Substitutions in a minibinder against a hemerythrin-like protein

The target is a hemerythrin-like domain-containing protein from Oceanospirillales.

Target sequence: MANQLNPSVIPQVALDFMNEDHGEAVELVNQLLIAIESDSSTKVSELLKAFFEHNQEHFAREEEQMIRVNFPPYSCHKGEHERVLEEMKTVISEWEASEDRSALQSYLTDTVANWLVNHISTMDTVTAMFVRQHS

Starting binder: QSKEELEEDLARLKRNAKRLKKMLKKAKKKKKKEGGDDDDMIKMFEAFLKIVEALIKEIEKKLKQ

Structure prediction before any mutation:
Amino acid sequence: MANQLNPSVIPQVALDFMNEDHGEAVELVNQLLIAIESDSSTKVSELLKAFFEHNQEHFAREEEQMIRVNFPPYSCHKGEHERVLEEMKTVISEWEASEDRSALQSYLTDTVANWLVNHISTMDTVTAMFVRQHS
Amino acid sequence: QSKEELEEDLARLKRNAKRLKKMLKKAKKKKKKEGGDDDDMIKMFEAFLKIVEALIKEIEKKLKQ
């Protein structure tokens, strides 16, 4: 039985593209949680790659906006993006070596879920508002 | 930007400030409990809280017209 993230716990921010990207991230997490229950390790690997690439592209879009408006804590926000991508690379590498479904499920339901809520509620909300007010 | 939009933005920022203060308190408690000297998370939340407080003041000023 897959544990699903509830999209309604993800706050909406002031920029539409961020809300769309955050929604897609939640969808990919939920697809991963379903795939972990399946027989297909290939599907899990495909979804992990898609999740990594989606977040990489989303972070780049946010960072472009932060640069455009000279967002004062740009380096802090970008640094958190870099940390998360490196963590994700490590998790993907561990999955490919071991196919440990329990470890991957815990990463998604605990680490990613908590990070999404906290990051969006704090850094992304502030960033989106600052971009809207200074555009 | 309408007064309704400004008031909604203000409410969102005030909730955001409360969330940042909560996360900052958690980060300070974790640092003290574990004895670590890594305060990157604390610096990050403090920087964002400064921005939130500045945005709140800007919007309050606009609402006074």
């Amino acid at each position: 039985m897959a544990n699903q993230l509830n999209p309604s716990v993800i706050p909406q921010v002031a920029l539409d593209f961020m809300n769309e990207d955050h929604g897609e991230a939640v969808e990919l997490v939920n697809q991963l949680l379903i795939a972990i229950e399946s027989d297909s390790s290939t599907k899990v690997s495909e979804l992990l790659k898609a999740f990594f690439e989606h977040n990489q592209e989303h972070f780049a879009r946010e960072e472009e906006q932060m640069i455009r408006v000279n967002f004062p804590p740009y380096s802090c926000h970008k640094g958190e993006h870099e940390r998360v991508l490196e963590e994700m690379k490590t998790v993907i590498s561990e999955w490919e070596a071991s196919e440990d479904r329990s470890a991957l499920q815990s990463y998604l339901t605990d680490t990613v879920a908590n990070w999404l809520v906290n990051h969006i509620s704090t850094m992304d909300t502030v960033t989106a508002m600052f971009v809207r007010q200074h555009s | 930007q309408s007064k309704e939009e400004l008031e909604e933005d203000l409410a969102r920022l005030k909730r955001n400030a409360k969330r940042l203060k909560k996360m900052l308190k958690k980060a300070k408690k974790k640092k003290k409990k574990e004895g670590g000297d890594d305060d990157d998370m604390i610096k990050m939340f403090e920087a964002f809280l400064k921005i939130v407080e500045a945005l709140i003041k800007e919007i309050e000023k606009k609402l006074k017209q």

Every structure here, and every verdict on whether a change strengthens, weakens or maintains binding, is computed rather than measured.

What happens if the starting binder, our current lead, takes R12→A and F48→W? R12, in its first helix, rests on target T125 near the similarly charged R132. F48, in its second helix, sits among target F71, P73, H77, M123 and V126.

Prediction: The mutant is inferior by the score and has no reliable placement on the target. Tryptophan may be too bulky for the site, but its effect cannot be separated from that of the alanine.

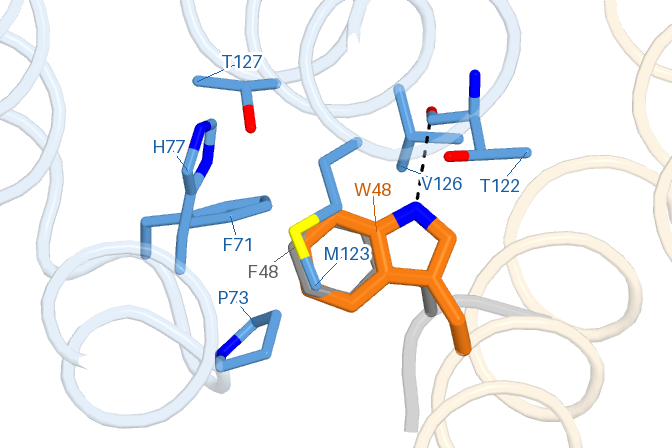
F48→W, with the old side chain gray, the new one orange, and target residues including F71, H77 and M123 blue. The close-ups each come from a single predicted structure, whose polar contacts are dashed; a bond that most other predictions lack is treated as absent in the text.

How about D9→E with R19→M, both in the first helix? D9 touches target M129, forms a salt bridge with R132 and hydrogen-bonds to Q133. R19 hydrogen-bonds to target N118 and lies against S121 and T122.

Prediction: Modelled affinity decreases, and the bound position is uncertain. Glutamate keeps the charge but may overreach its partners, while methionine lacks arginine's hydrogen-bond donors. Either could be responsible.

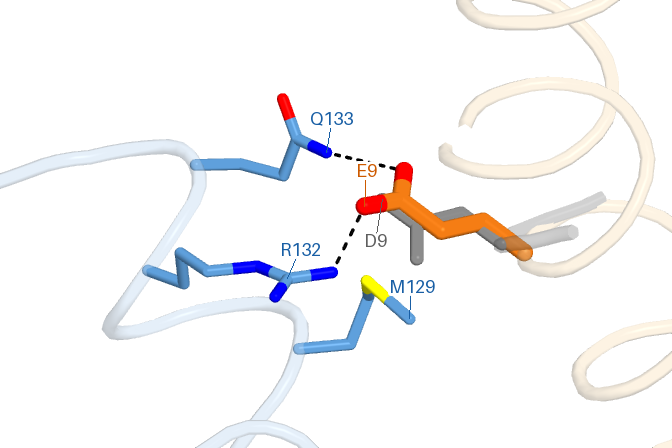
D9→E beside target M129, R132 and Q133.

Binder I51, in the second helix, lies against target P72, P73, V126 and F130. What does I51→Q do?

Prediction: This mutant is expected to bind far worse, and no dependable complex emerges. In this version of the binder, the interface seems to rely on isoleucine's nonpolar contact with that patch.

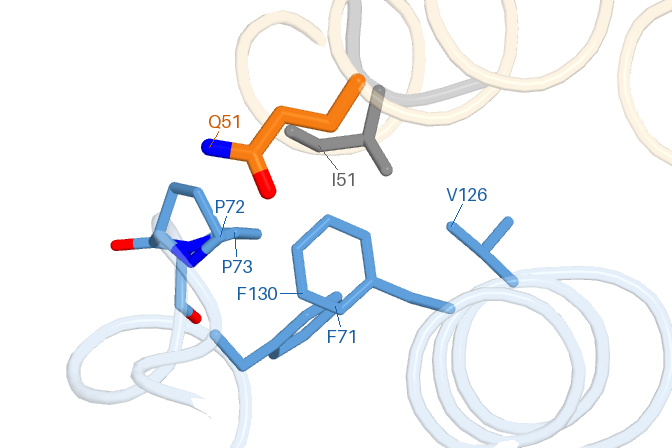
I51→Q, overlaid on the earlier design's pose, with target P72, P73, V126 and F130.

One turn along, binder L55 touches target M129, F130 and Q133. What should we expect from L55→Q?

Prediction: Computed affinity decreases sharply, with no clear binding mode. Leucine probably shields the target's methionine and phenylalanine from water, a job for which a polar amide is poorly suited.

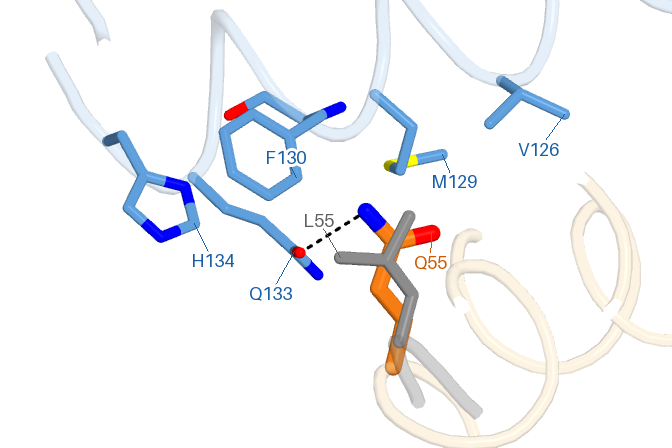
L55→Q near target M129, F130 and Q133.

Suppose we try L55→I at the same patch, together with M23→P, where the first helix meets target N118. How does the pair fare?

Prediction: It is far inferior by the score and cannot be placed with confidence. Proline tends to break helices, and isoleucine branches closer to the backbone than leucine, so the fold, the fit or both may suffer.

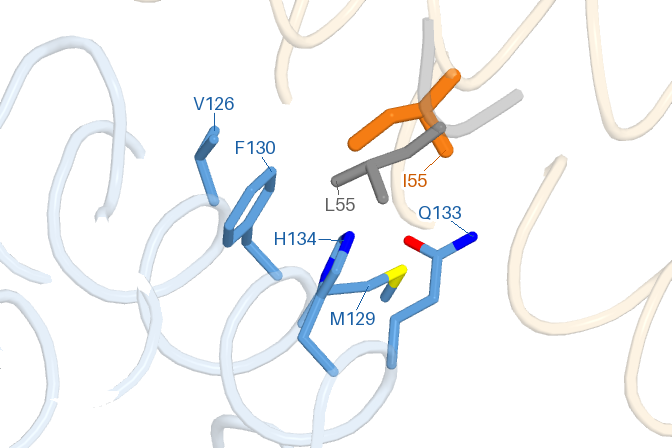
L55→I with target V126, M129, F130 and Q133.

Return to binder F48, surrounded by target F71, P73, H77, M123 and V126. What follows from F48→I alone?

Prediction: The mutant is predicted to bind worse, and its contacts are uncertain. Isoleucine is also hydrophobic, which suggests that the reach or flat shape of the ring matters here.

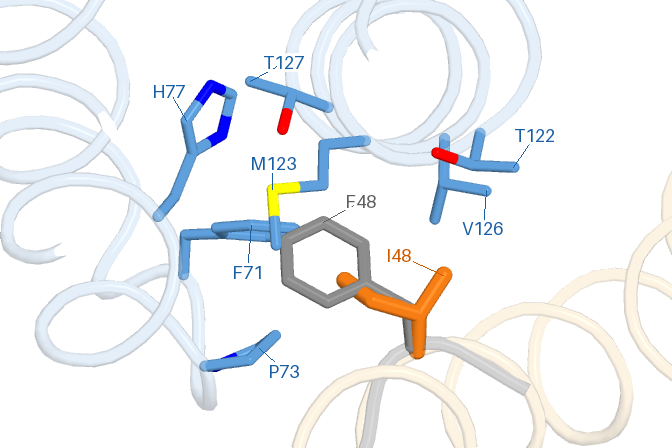
F48→I among target F71, P73, H77, M123 and V126.

What about D9→N, which puts an amide in place of the binder carboxylate facing target M129, R132 and Q133?

Prediction: Expected affinity decreases greatly, and the model settles on no convincing arrangement. Asparagine is nearly the size of aspartate but neutral, so the likely cost is the salt bridge to target R132.

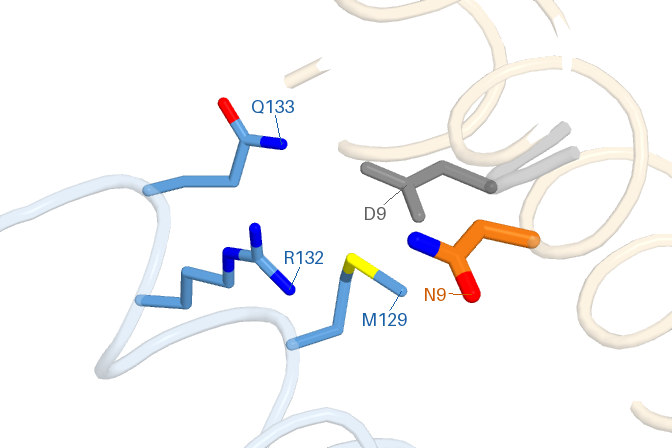
D9→N next to target M129, R132 and Q133.

Binder D9 and L55 both touch target M129 and Q133, with D9 also reaching R132 and L55 reaching F130. What if we combine D9→F and L55→N?

Prediction: By the score, the result is far inferior, with no trustworthy docking geometry. One substitution removes a charge and the other a nonpolar surface, and either loss could account for it.

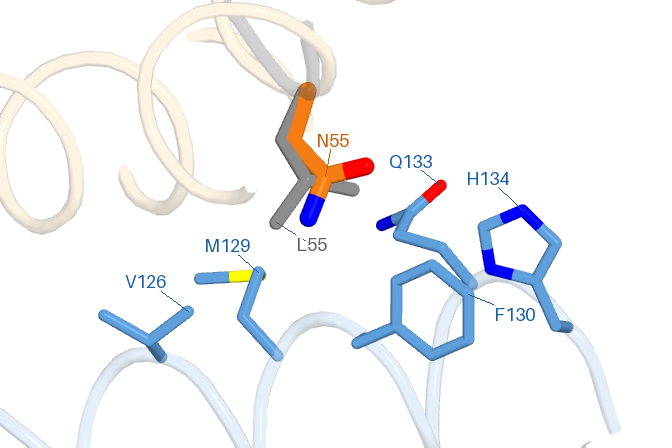
L55→N, superimposed on the earlier design's pose, with target M129, F130 and Q133.

Next come A47→P and L55→Y, both in the second helix. A47 only grazes target P73, while L55 covers M129, F130 and Q133. Which way does this go?

Prediction: The mutant is modelled to bind much worse, and where it would sit is unclear. Proline may distort the helix right beside binder F48, or tyrosine may crowd the leucine site.

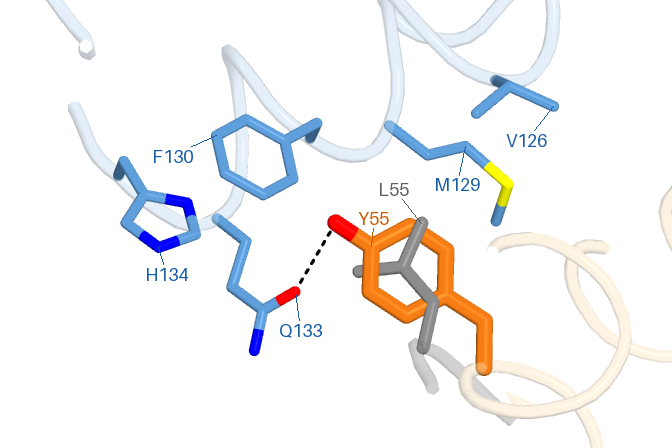
L55→Y alongside target M129, F130, Q133 and H134.

R19→L puts a nonpolar side chain where arginine meets target N118, S121 and T122. L55→K puts a charge where leucine meets target M129, F130 and Q133. What do they do together?

Prediction: There is a large decrease in predicted affinity, and no well-defined complex. Plausibly, leucine forfeits a hydrogen bond and lysine is costly to bury, though their shares are unknown.

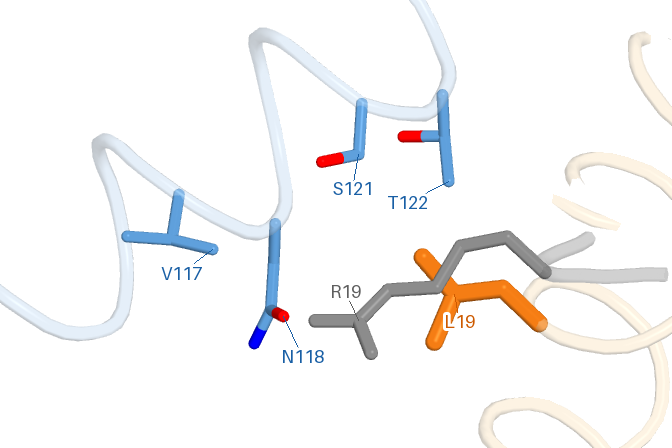
R19→L near target V117, N118, S121 and T122.

Consider D9→G with F45→L. Binder D9 engages target M129, R132 and Q133, whereas F45, in the second helix, just brushes target T122. What is the outcome?

Prediction: The pair is inferior by the score, its placement is doubtful, and the starting binder remains the current lead. Glycine cannot form the salt bridge and may loosen the helix, but F45→L could also contribute.

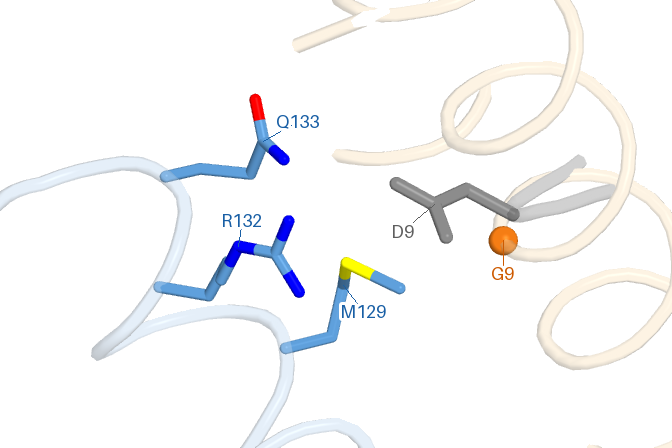
D9→G with target M129, R132 and Q133.

Binder R12 rests on target T125, close to the positive R132. What happens when R12→E reverses its charge?

Prediction: Computed affinity increases greatly, and this mutant becomes the current lead. E12 still touches T125, and the like-charge pairing with R132 is gone. The gain comes even though binder N16 loses its hydrogen bonds to the backbone of target S121 and T122, and binder R19 loses its bond to target N118. Relief of repulsion is a plausible contributor, at least in this sequence context.

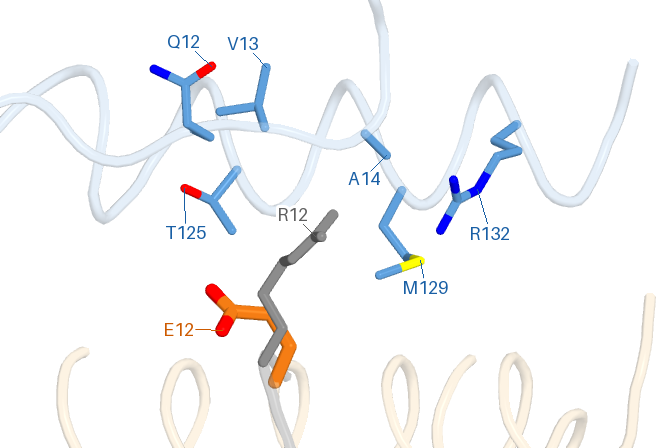
R12→E near target Q12, T125, M129 and R132.

With E12 in place, what do N16→A and I51→Q do? N16, in the first helix, now simply leans on target T125, and I51 lies against target P72, P73, V126 and F130.

Prediction: The mutant is predicted to bind better, so both substitutions join E12 in the current lead. A16 and Q51 touch the same target residues as their predecessors. Alanine favors helices and replaces an amide that no longer hydrogen-bonds to the target, which may help. Recall that I51→Q alone is far inferior in the starting binder. Either A16 outweighs its cost or glutamine suits the altered interface, and this pair cannot tell us which.

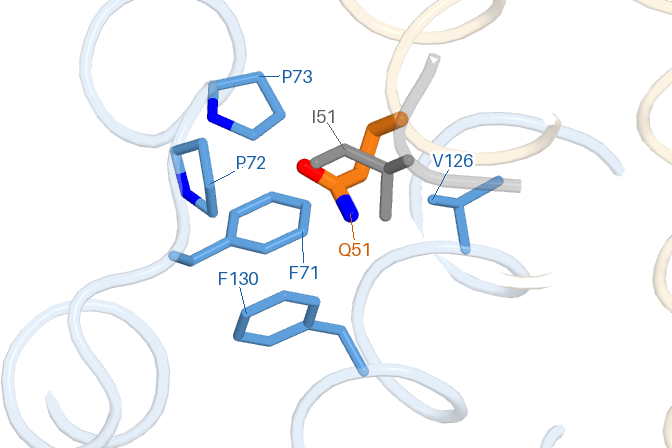
I51→Q beside target P72, P73, V126 and F130.

Binder Q51 now covers target P72, P73, V126 and F130. How does Q51→E, similar in shape but negatively charged, compare?

Prediction: It is far inferior to the current lead by the score. E51 keeps the target prolines but loses V126 and F130. A carboxylate is harder to strip of water than a neutral amide, which probably keeps it off this nonpolar surface.

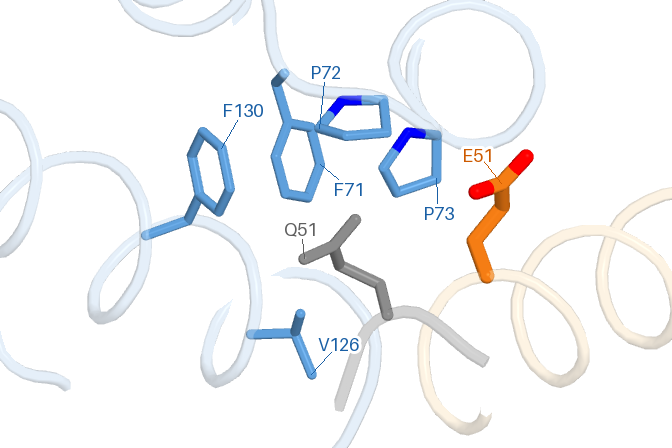
Q51→E with target F71, P72, P73, V126 and F130.

What if E12→R restores the original arginine while V52→L enlarges a side chain in the second helix? E12 contacts target T125, and V52 contacts target V126.

Prediction: Modelled affinity is about unchanged, and the current lead stays. L52 still touches V126. R12 touches T125 and is again near target R132, but it also hydrogen-bonds to the backbone of target Q12. That bond, the leucine or the presence of binder A16 and Q51 may offset the repulsion. Evidently a negative charge at position 12 is not required in every context.

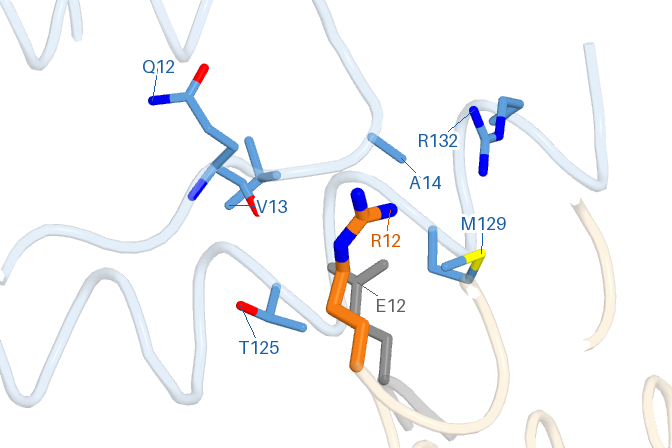
E12→R beside target Q12, T125 and R132.

Binder M44, in the second helix, lies against target C76, E80 and M123. What would you expect of M44→K?

Prediction: This mutant is computed to bind far worse. K44 keeps target C76, adds G79 and forms a salt bridge with E80, but it leaves M123 and approaches the positive R83. Other contacts shift too. Binder F45 gains target E80, binder F48 trades target H77 for C76, and binder A16 and Q51 lose target T125 and V126, respectively. The salt bridge apparently cannot pay for the nearby like charge and the disturbed packing.

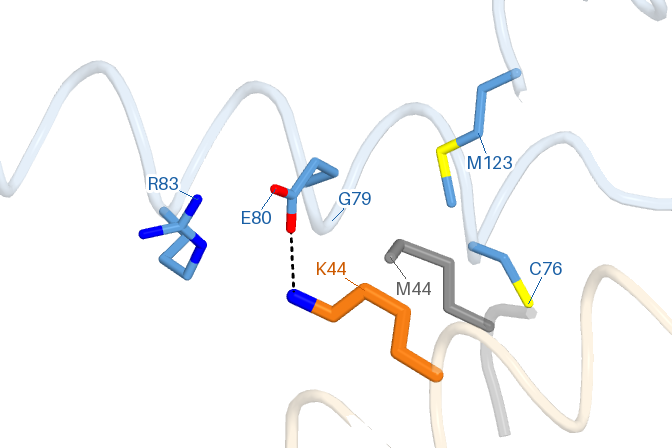
M44→K among target C76, G79, E80, R83 and M123.

How does F48→M fare, with a flexible chain replacing the binder ring that meets target F71, P73, H77, M123 and V126?

Prediction: Expected affinity decreases, although M48 reaches all the same residues. Elsewhere, binder I59 picks up target Q133 and binder R19 leaves target T122. The contacts alone do not explain the result, but methionine may fill the site less snugly than a rigid ring.

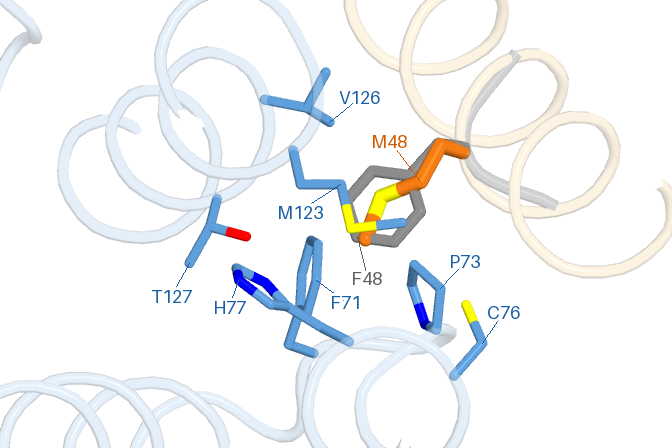
F48→M amid target F71, P73, H77, M123 and V126.

Binder K3 and K29 lie in the first helix, and neither makes lasting contact with the target. What comes of K3→R with K29→Y?

Prediction: The mutant is roughly level by the score, so neither substitution is kept. R3 and Y29 likewise find no steady partner on the target, which is probably why little changes.

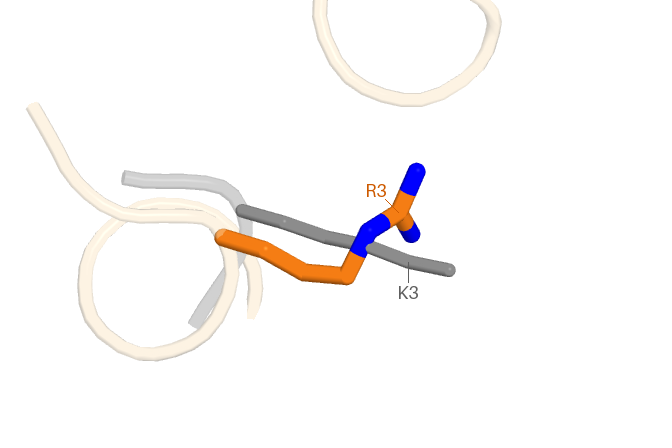
K3→R, with no target residue near enough to be drawn.

The best design overall carries R12→E, N16→A and I51→Q. Its interface is modelled with confidence, and it is predicted to bind far better than the starting binder.

Final sequence: QSKEELEEDLAELKRAAKRLKKMLKKAKKKKKKEGGDDDDMIKMFEAFLKQVEALIKEIEKKLKQ

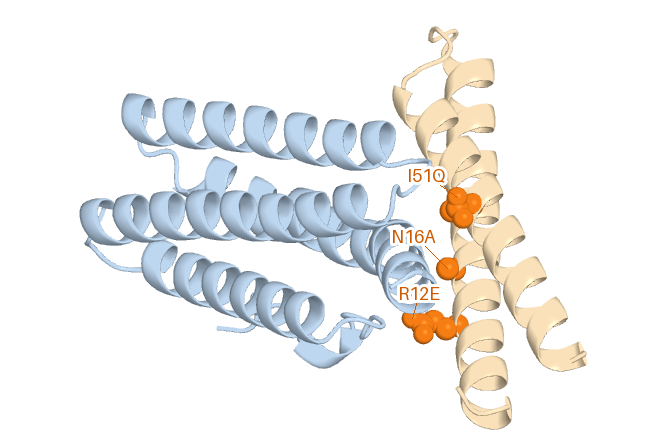
The whole final complex, with the target pale blue, the binder pale orange and the side chains that differ from the start as orange spheres.

So what does this target want from a binder? The predictions favor a mostly nonpolar face on the second helix, with M44 against target C76, E80 and M123, F48 among target F71, P73, H77, M123 and V126, V52 on target V126, and L55 on target M129 and F130. Phenylalanine is preferred to isoleucine or methionine at position 48. Every mutant lacking L55 is far inferior, although only glutamine is tested there alone. Position 51 accepts neutral glutamine in the company of E12 and A16.

On the first helix, the predictions favor aspartate at position 9 to pair with target R132, and glutamate at 12 and alanine at 16 against target T125. The benefit of glutamate appears to depend on context, and alanine is never introduced alone. In the final model, binder R19 hydrogen-bonds to target N118 and S121, while binder L13, L20 and M23 rest on target M129, T122 and N118, respectively. Binder Q1 and K62 add hydrogen bonds to target Q133.

The predictions argue against neutralizing position 9, or placing lysine at 44, glutamate at 51 or a polar side chain at 55. Proline within either helix also looks unfavorable, though it appears only alongside a substitution at L55.